Student: The target is a TRAM domain-containing protein from a Bacteroidales bacterium: MLTGLSHKKHEEFLLLNKDTVAGVLFEKTRSEGMITGYTGNYIRVEYPWNSALAGTIKKVRLKDLSGENRMSIDIID

The starting design is an antibody Fv, numbered sequentially along each chain: VH: EVQLVESGGGLVKPGGSLRLSCAASGFSLSSYSFSWVRQTPEKRLEWVATIYYRTSSAYFPDSVQGRFTISRDNAKNSLYLQMNSLRAEDTAVYYCARLERFGDNLIRKSWGQGTTVTVSS VL: DIVMTQTPLSLSVTPGQPASISCKSSQSLLDSDDEIDLNWYLQKPGQSPQLLIYLVANRASGVPDRFSGSGSGTDFTLKISRVEAEDVGVYYCLQRNFLPPTFGGGTKVEIK

This is the structural model for those sequences.
Amino acid sequence: MLTGLSHKKHEEFLLLNKDTVAGVLFEKTRSEGMITGYTGNYIRVEYPWNSALAGTIKKVRLKDLSGENRMSIDIID
Amino acid sequence: EVQLVESGGGLVKPGGSLRLSCAASGFSLSSYSFSWVRQTPEKRLEWVATIYYRTSSAYFPDSVQGRFTISRDNAKNSLYLQMNSLRAEDTAVYYCARLERFGDNLIRKSWGQGTTVTVSS
Amino acid sequence: DIVMTQTPLSLSVTPGQPASISCKSSQSLLDSDDEIDLNWYLQKPGQSPQLLIYLVANRASGVPDRFSGSGSGTDFTLKISRVEAEDVGVYYCLQRNFLPPTFGGGTKVEIK
Repeated sequence: MLTGLSHKKHEEFLLLNKDTVAGVLFEKTRSEGMITGYTGNYIRVEYPWNSALAGTIKKVRLKDLSGENRMSIDIID
Repeated sequence: EVQLVESGGGLVKPGGSLRLSCAASGFSLSSYSFSWVRQTPEKRLEWVATIYYRTSSAYFPDSVQGRFTISRDNAKNSLYLQMNSLRAEDTAVYYCARLERFGDNLIRKSWGQGTTVTVSS
Repeated sequence: DIVMTQTPLSLSVTPGQPASISCKSSQSLLDSDDEIDLNWYLQKPGQSPQLLIYLVANRASGVPDRFSGSGSGTDFTLKISRVEAEDVGVYYCLQRNFLPPTFGGGTKVEIK
């Protein structure tokens, strides 16, 4: 019950960022065909693996919840 | 046994729309990511779309971005490719392919048998 | 986009003899994660493609050990140590390190 309530508040925070533009630092390793990264305010994002993104910072638009603690993105630049 | 069966192909005029279906059996569609891949008349293989297993988010190459969408219906264990604003260059056999997860034995036959789309005046 | 160039375009092999197929990428696939996501597929006549090799060198379940993959950087090879009649078809490589994922143009293998 308490975990479910905390999860709901976290999802609400993520959704407040829907459609905003942010810089993302992409990690250098892949997981199940995905690359992940973080915004400056620690939103975890995911995108299909692309070696050109690894270890770089890219401007993105945050889209939707993509998993428990992740958002999907569009790469802008 | 893992099976994917595509359907919904046909002849359509340029600018038209078509919805392809991919019915999965022998496994839960919700547990896997999928790609649509097409094979042109020249036998070239081209990636068309990917949908990740955790979400309805989908990814497309520039050539179809904005014209194609992908969705899944877990209750029907099926995946769909909606194709709009079709062009002659979209003529191909369309396959759905299951993407493997780490820890799984990667199998030889993870693609469907394909459905043919012909875009012609 | 990364171009995957396969050679030869076609190959006619006496049964029991070896075959070798090359796949070259327009950029190095070796990058920061040290993993090269390079697959090989066989499309037998009238069938959809099926997976033979994943991650450069690993055979898919049930693939005979006469198939082997190797390579790194830009140069990748599929070898068949002894070609059998059931190996006839078109072979494709696929890279998934860069978006979009791209296939090679194919190599047709026939028995002579």

How does it sit?

Tutor: All structures and changes in binding here are computed predictions, not measurements. Heavy Tyr52, Thr55 and Tyr59 rest against target Met34, Ser66 and Tyr47/Pro48, respectively, while heavy Arg101 pairs with target Glu32. Light Asp33 and Asp37 form salt bridges to target Arg30, and light residues 97 to 99 lie along target Tyr47 to Ala52.

Student: What does the replacement heavy R54Y do?

Tutor: The mutant ranks worse. Arg54 sits near target Arg70, a like charge, but tyrosine only grazes target Gly67, and light Asp33 loses target Arg30 and Trp49. Removing the apparent repulsion evidently isn't enough.

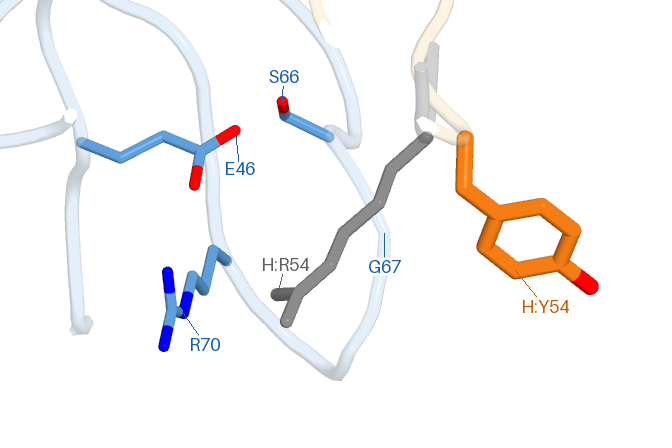
Heavy R54Y near target Gly67 and Arg70, with the old side chain gray, the new one orange and target residues blue. The close-ups each come from a single predicted structure, whose polar contacts are dashed; some don't hold up in repeat predictions, and the text doesn't count them.

Student: And heavy Y52D?

Tutor: It ranks far worse, with no reliable pose. Tyr52 lies against target Met34, and a small, charged aspartate is probably a poor partner for that nonpolar side chain.

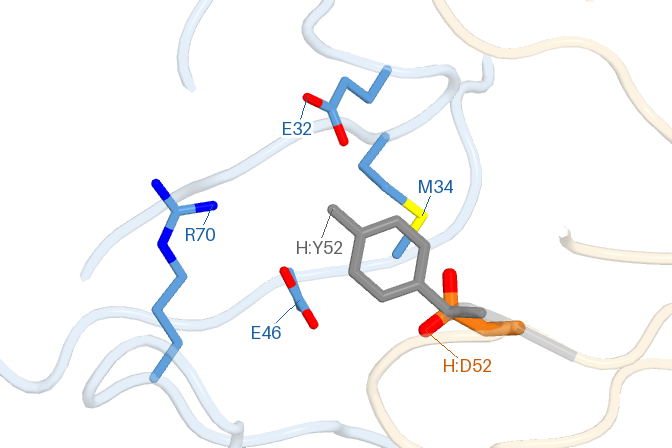
Heavy Y52D with target Glu32, Met34, Glu46 and Arg70.

Student: What about heavy R101K with light F98I?

Tutor: The pair is predicted to destabilize the complex greatly, leaving its pose uncertain. Arg101 forms a salt bridge with target Glu32, and Phe98 covers target Ser51 and Ala52. Lysine keeps the charge and isoleucine the greasiness, but both change shape, and either could be responsible.

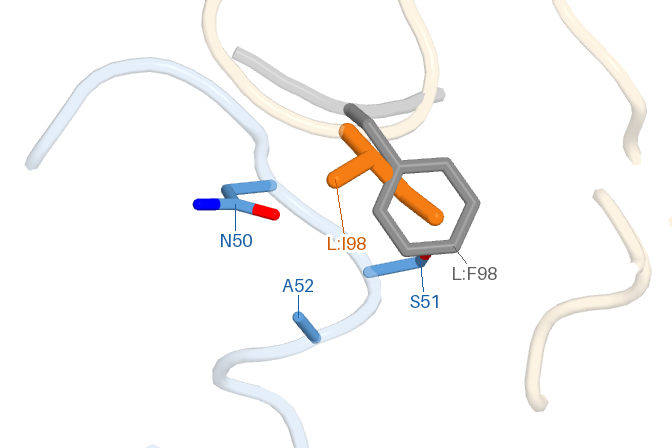
Light F98I with target Asn50, Ser51 and Ala52.

Student: Light L99Y?

Tutor: It ranks about the same. Tyrosine still touches target Pro48 and Asn50, but loses Tyr47 and the backbone hydrogen bond to Asn50. Elsewhere, gains and losses may cancel: light Asp34 reaches target Arg30, while light Asp33 and heavy Arg101 lose salt bridges.

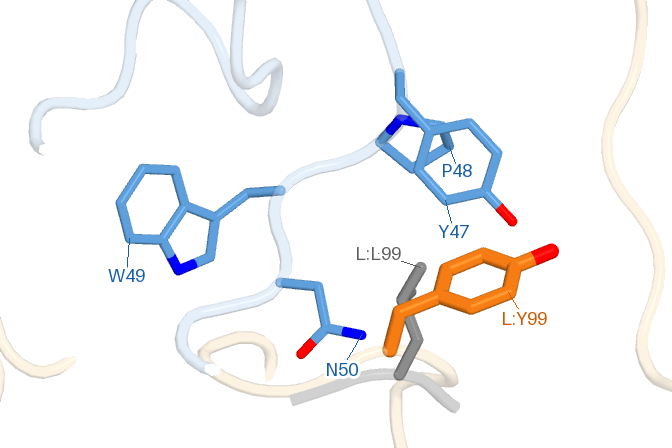
Light L99Y beside target Tyr47 to Asn50.

Student: Heavy S57H?

Tutor: The ranking is essentially unchanged. Serine brushes target Ser72 and histidine rests more fully against it, apparently to little benefit. The starting sequence remains the working design.

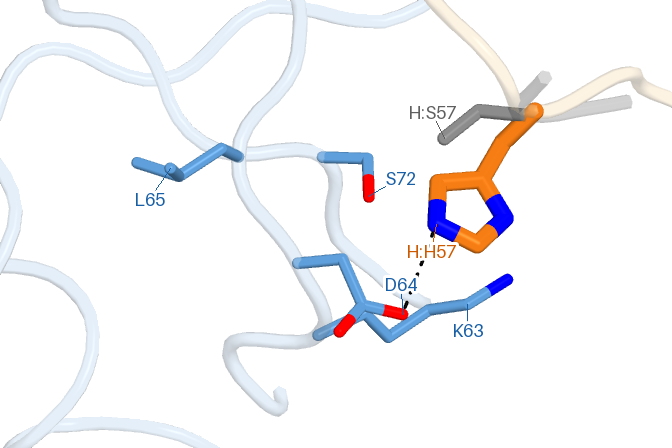
Heavy S57H with target Lys63, Asp64 and Ser72.

Student: Heavy T55L?

Tutor: This is predicted to stabilize the complex, and it becomes the working design. Threonine touches target Ser66, whereas leucine also reaches Met34 and Glu46, plausibly burying more nonpolar surface. Light Asp31 also takes over from light Asp33 at target Arg30 and Trp49.

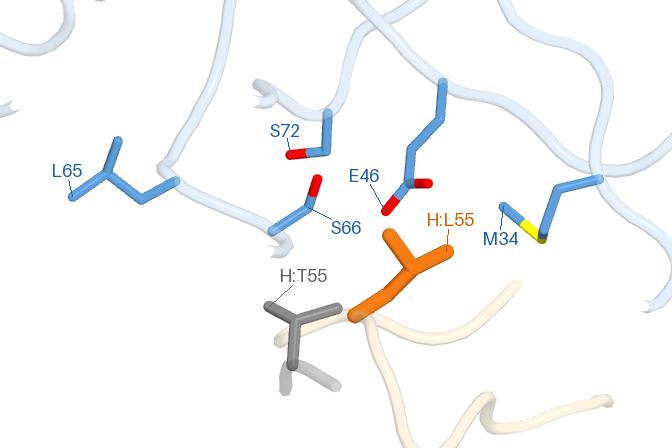
Heavy T55L with target Met34, Glu46 and Ser66.

Student: What happens with heavy D104S and light N97Q together?

Tutor: The mutant ranks better, and both are carried forward. Asp104 has no stable contact, but serine nestles against target Arg30 and makes backbone-to-backbone hydrogen bonds with Glu32 and Gly33. The longer Gln97 keeps asparagine's bonds to target Trp49 and Ser51 and adds one to Arg30. Heavy Ser56 and Ser57 also gain bonds to target Asp64 and Lys63. The credit can't be divided between the replacements.

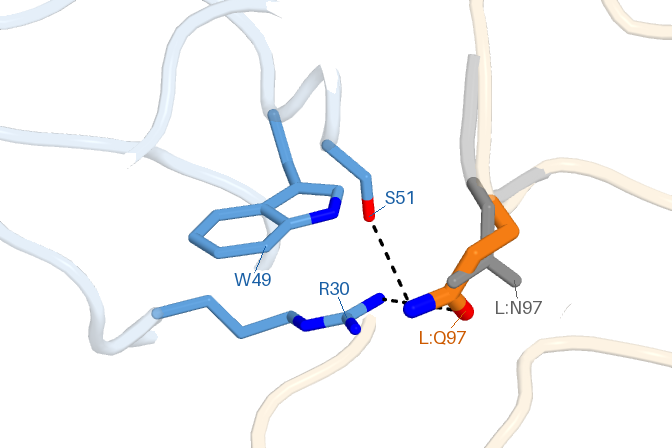
Light N97Q with target Arg30, Trp49 and Ser51.

Student: Light R96Q?

Tutor: It ranks about level, so arginine stays. Arg96 hydrogen-bonds to the backbone of target Trp49, while glutamine only skims Trp49 and Arg30. Heavy Ser56 and Ser57 lose their bonds too, so the contacts don't readily explain the tie.

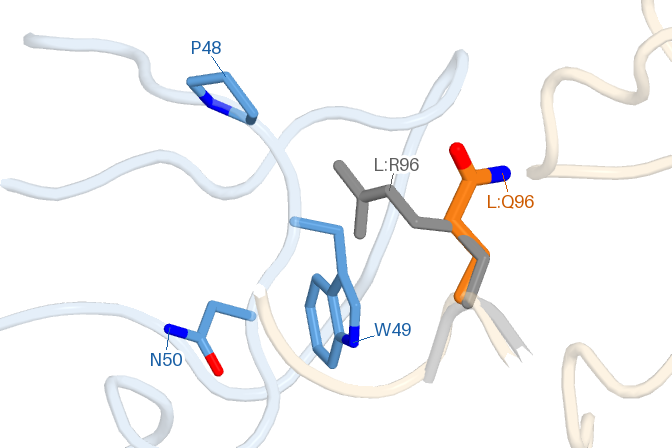
Light R96Q with target Pro48, Trp49 and Asn50.

Student: Heavy N105S?

Tutor: It ranks better and joins the working design. Serine gives up asparagine's packing against target Arg30 but keeps the hydrogen bond. Arg30 gains a hydrogen bond from heavy Ser104 and a salt bridge from light Glu35, so the smaller side chain may let its neighbors close in.

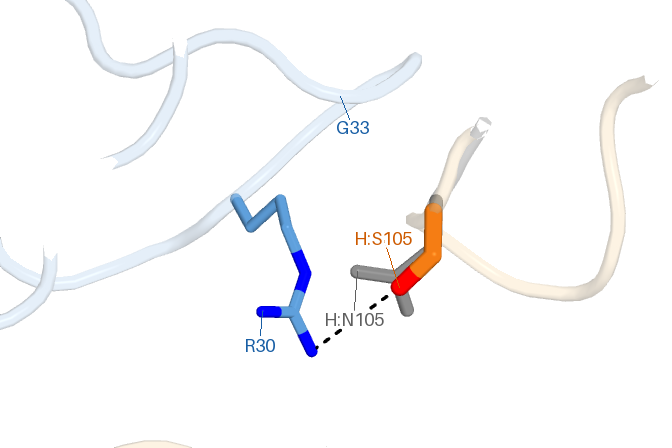
Heavy N105S with target Arg30 and Gly33.

Student: Heavy L106V?

Tutor: A large destabilization is predicted. Leucine lies against target Glu32 and Gly33, while valine makes no lasting contact, probably for lack of reach. Heavy Ser104 also loses target Arg30, although light Asp37 gains a salt bridge there.

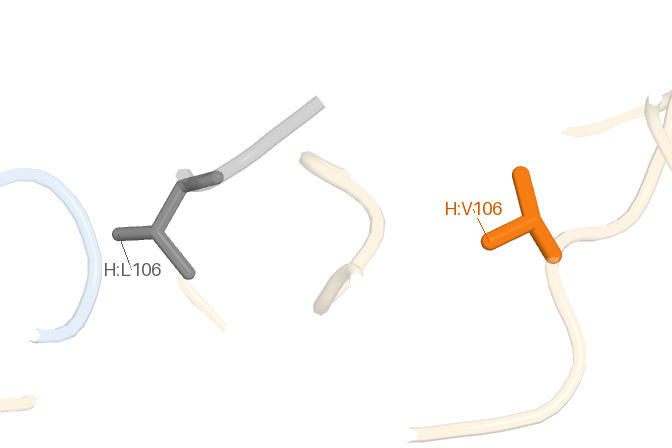
Heavy L106V, with the earlier binder overlaid on the new pose and no target residue near enough to draw.

Student: Light E35L together with light L99Y?

Tutor: That combination ranks worse. Leucine merely touches target Arg30, without Glu35's salt bridge and backbone hydrogen bond. Tyr99 adds contact with target Pro48 but drops the bond to Asn50, and heavy Leu55 loses its packing. Since L99Y alone is neutral in the starting design, the lost charge is the likelier cause, though it isn't isolated.

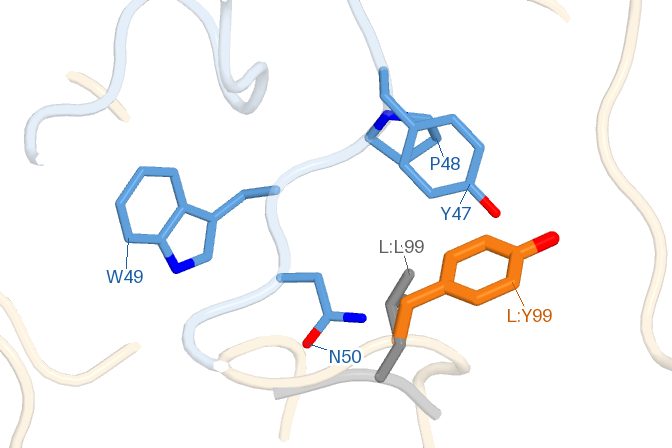
Light L99Y with target Tyr47, Pro48, Trp49 and Asn50.

Student: Light S32N?

Tutor: No real change is predicted. Both side chains only graze target Lys28, which suggests a peripheral position.

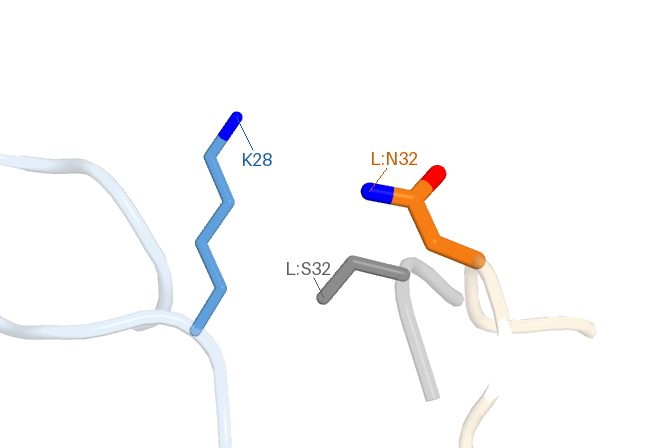
Light S32N beside target Lys28.

Student: Heavy S104V?

Tutor: This mutant ranks far worse and has no dependable pose. Valine lacks the hydroxyl serine offers target Arg30, and its branching may disturb the backbone pairing with Glu32 and Gly33.

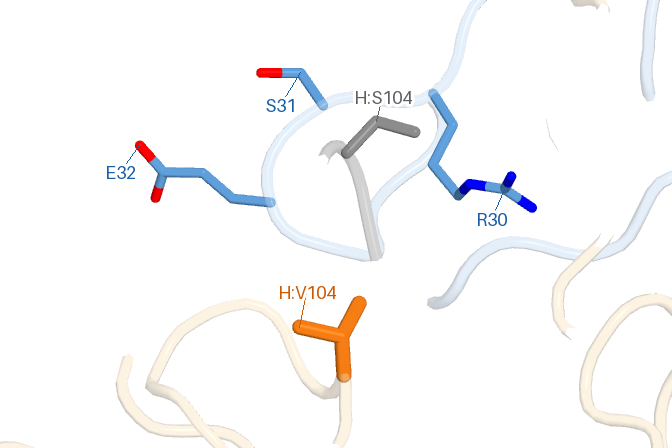
Heavy S104V overlaid on the working design's pose, with target Arg30, Ser31 and Glu32.

Student: And heavy S104W?

Tutor: It too ranks far worse, with its placement unresolved. Serine sits close against the target's Arg30 to Gly33 loop, where a bulky indole probably has no room.

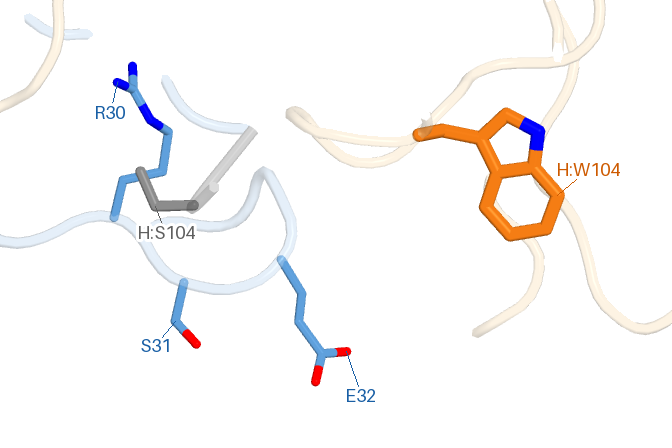
Heavy S104W overlaid on the working design's pose, near target Arg30, Ser31 and Glu32.

Student: What about heavy S104D with light Q97E?

Tutor: Together they are predicted to destabilize the complex severely. Glu97 forms a salt bridge with target Arg30 and keeps its bonds to Trp49 and Ser51. But Asp104 loses serine's contacts, while heavy Ser105 lets go of target Arg30, and heavy Arg101 and Leu106 stop packing against Glu32. Aspartate may be repelled by that glutamate, though Glu97 could share the blame.

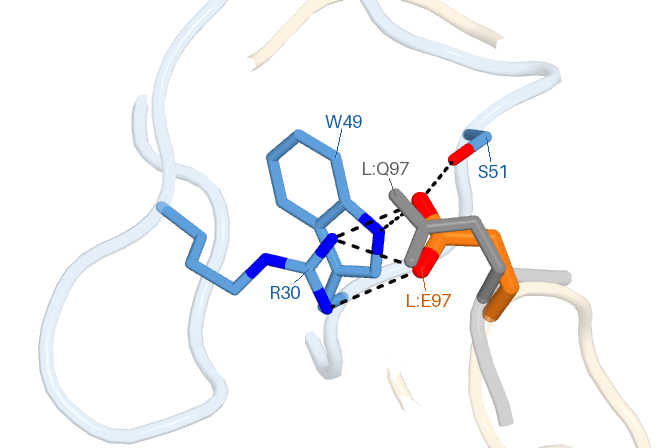
Light Q97E with target Arg30, Trp49 and Ser51.

Student: Heavy Y52L?

Tutor: It ranks far worse, and no trustworthy pose emerges. Tyrosine spans target Met34 and Pro48 in the working design. With leucine faring as badly as aspartate, nonpolar character seems insufficient, and the broad ring probably matters.

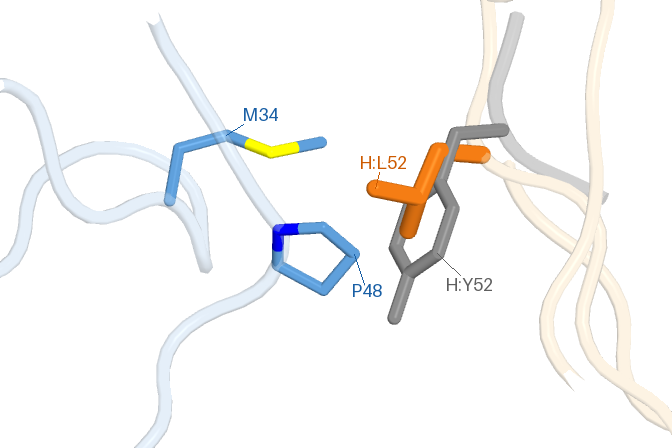
Heavy Y52L overlaid on the working design's pose, with target Met34 and Pro48.

Student: Heavy L55N?

Tutor: The mutant ranks worse. Asparagine hydrogen-bonds to target Ser66 but abandons leucine's packing against Met34, Glu46 and Pro48, and heavy Ser57 loses target Lys63. As with threonine, a polar side chain seems to suit this patch less well.

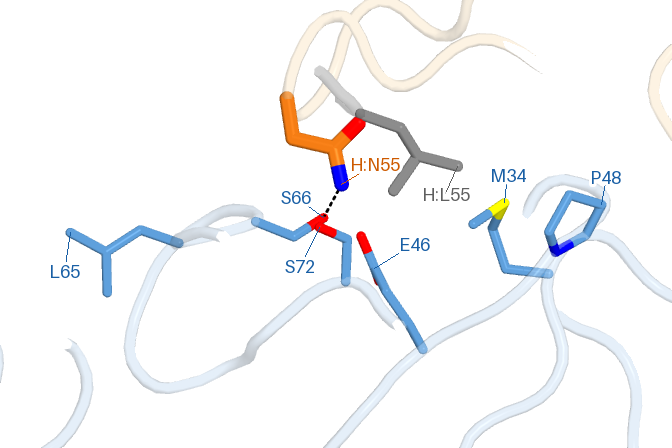
Heavy L55N with target Met34, Glu46, Pro48 and Ser66.

Student: Which design is best overall?

Tutor: The one carrying heavy T55L, D104S and N105S with light N97Q. It ranks far better than the start, and its interface is predicted with confidence: VH: EVQLVESGGGLVKPGGSLRLSCAASGFSLSSYSFSWVRQTPEKRLEWVATIYYRLSSAYFPDSVQGRFTISRDNAKNSLYLQMNSLRAEDTAVYYCARLERFGSSLIRKSWGQGTTVTVSS VL: DIVMTQTPLSLSVTPGQPASISCKSSQSLLDSDDEIDLNWYLQKPGQSPQLLIYLVANRASGVPDRFSGSGSGTDFTLKISRVEAEDVGVYYCLQRQFLPPTFGGGTKVEIK

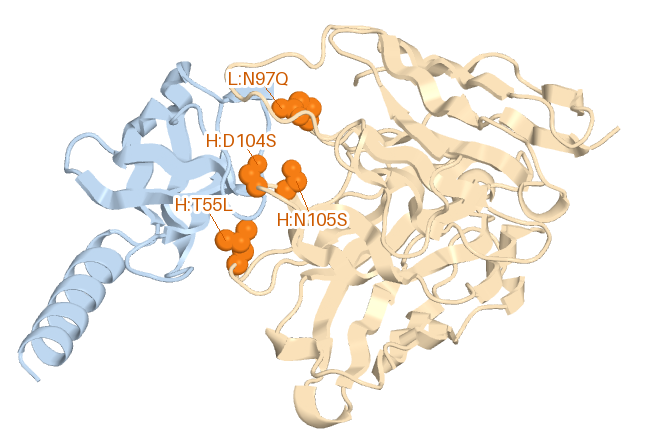
The whole final complex, with the target pale blue, the binder pale orange and side chains that differ from the start as orange spheres.

Student: So what does this target want from a binder?

Tutor: The predictions favor small, polar residues against its Arg30 to Gly33 loop, namely serines at heavy 104 and 105, with leucine's reach at heavy 106. Light Glu35 and Gln97 complete the polar surroundings of target Arg30. Over target Met34 and Pro48, they favor an aromatic ring at heavy 52 and leucine at heavy 55.

Heavy Arg54 and Arg101 look worth keeping: in the final model both pair with target Glu32, and Arg54 also with Glu46. Light 97 to 99 hold target Trp49 to Ala52 through hydrogen bonds and packing, including that of Phe98. Heavy 57 and light 32, 96 and 99 each tolerate the alternative tried on its own.

The predictions argue against bulk, branching and probably negative charge at heavy 104, against shortening heavy 106, against losing the ring at heavy 52, and against polar residues at heavy 55.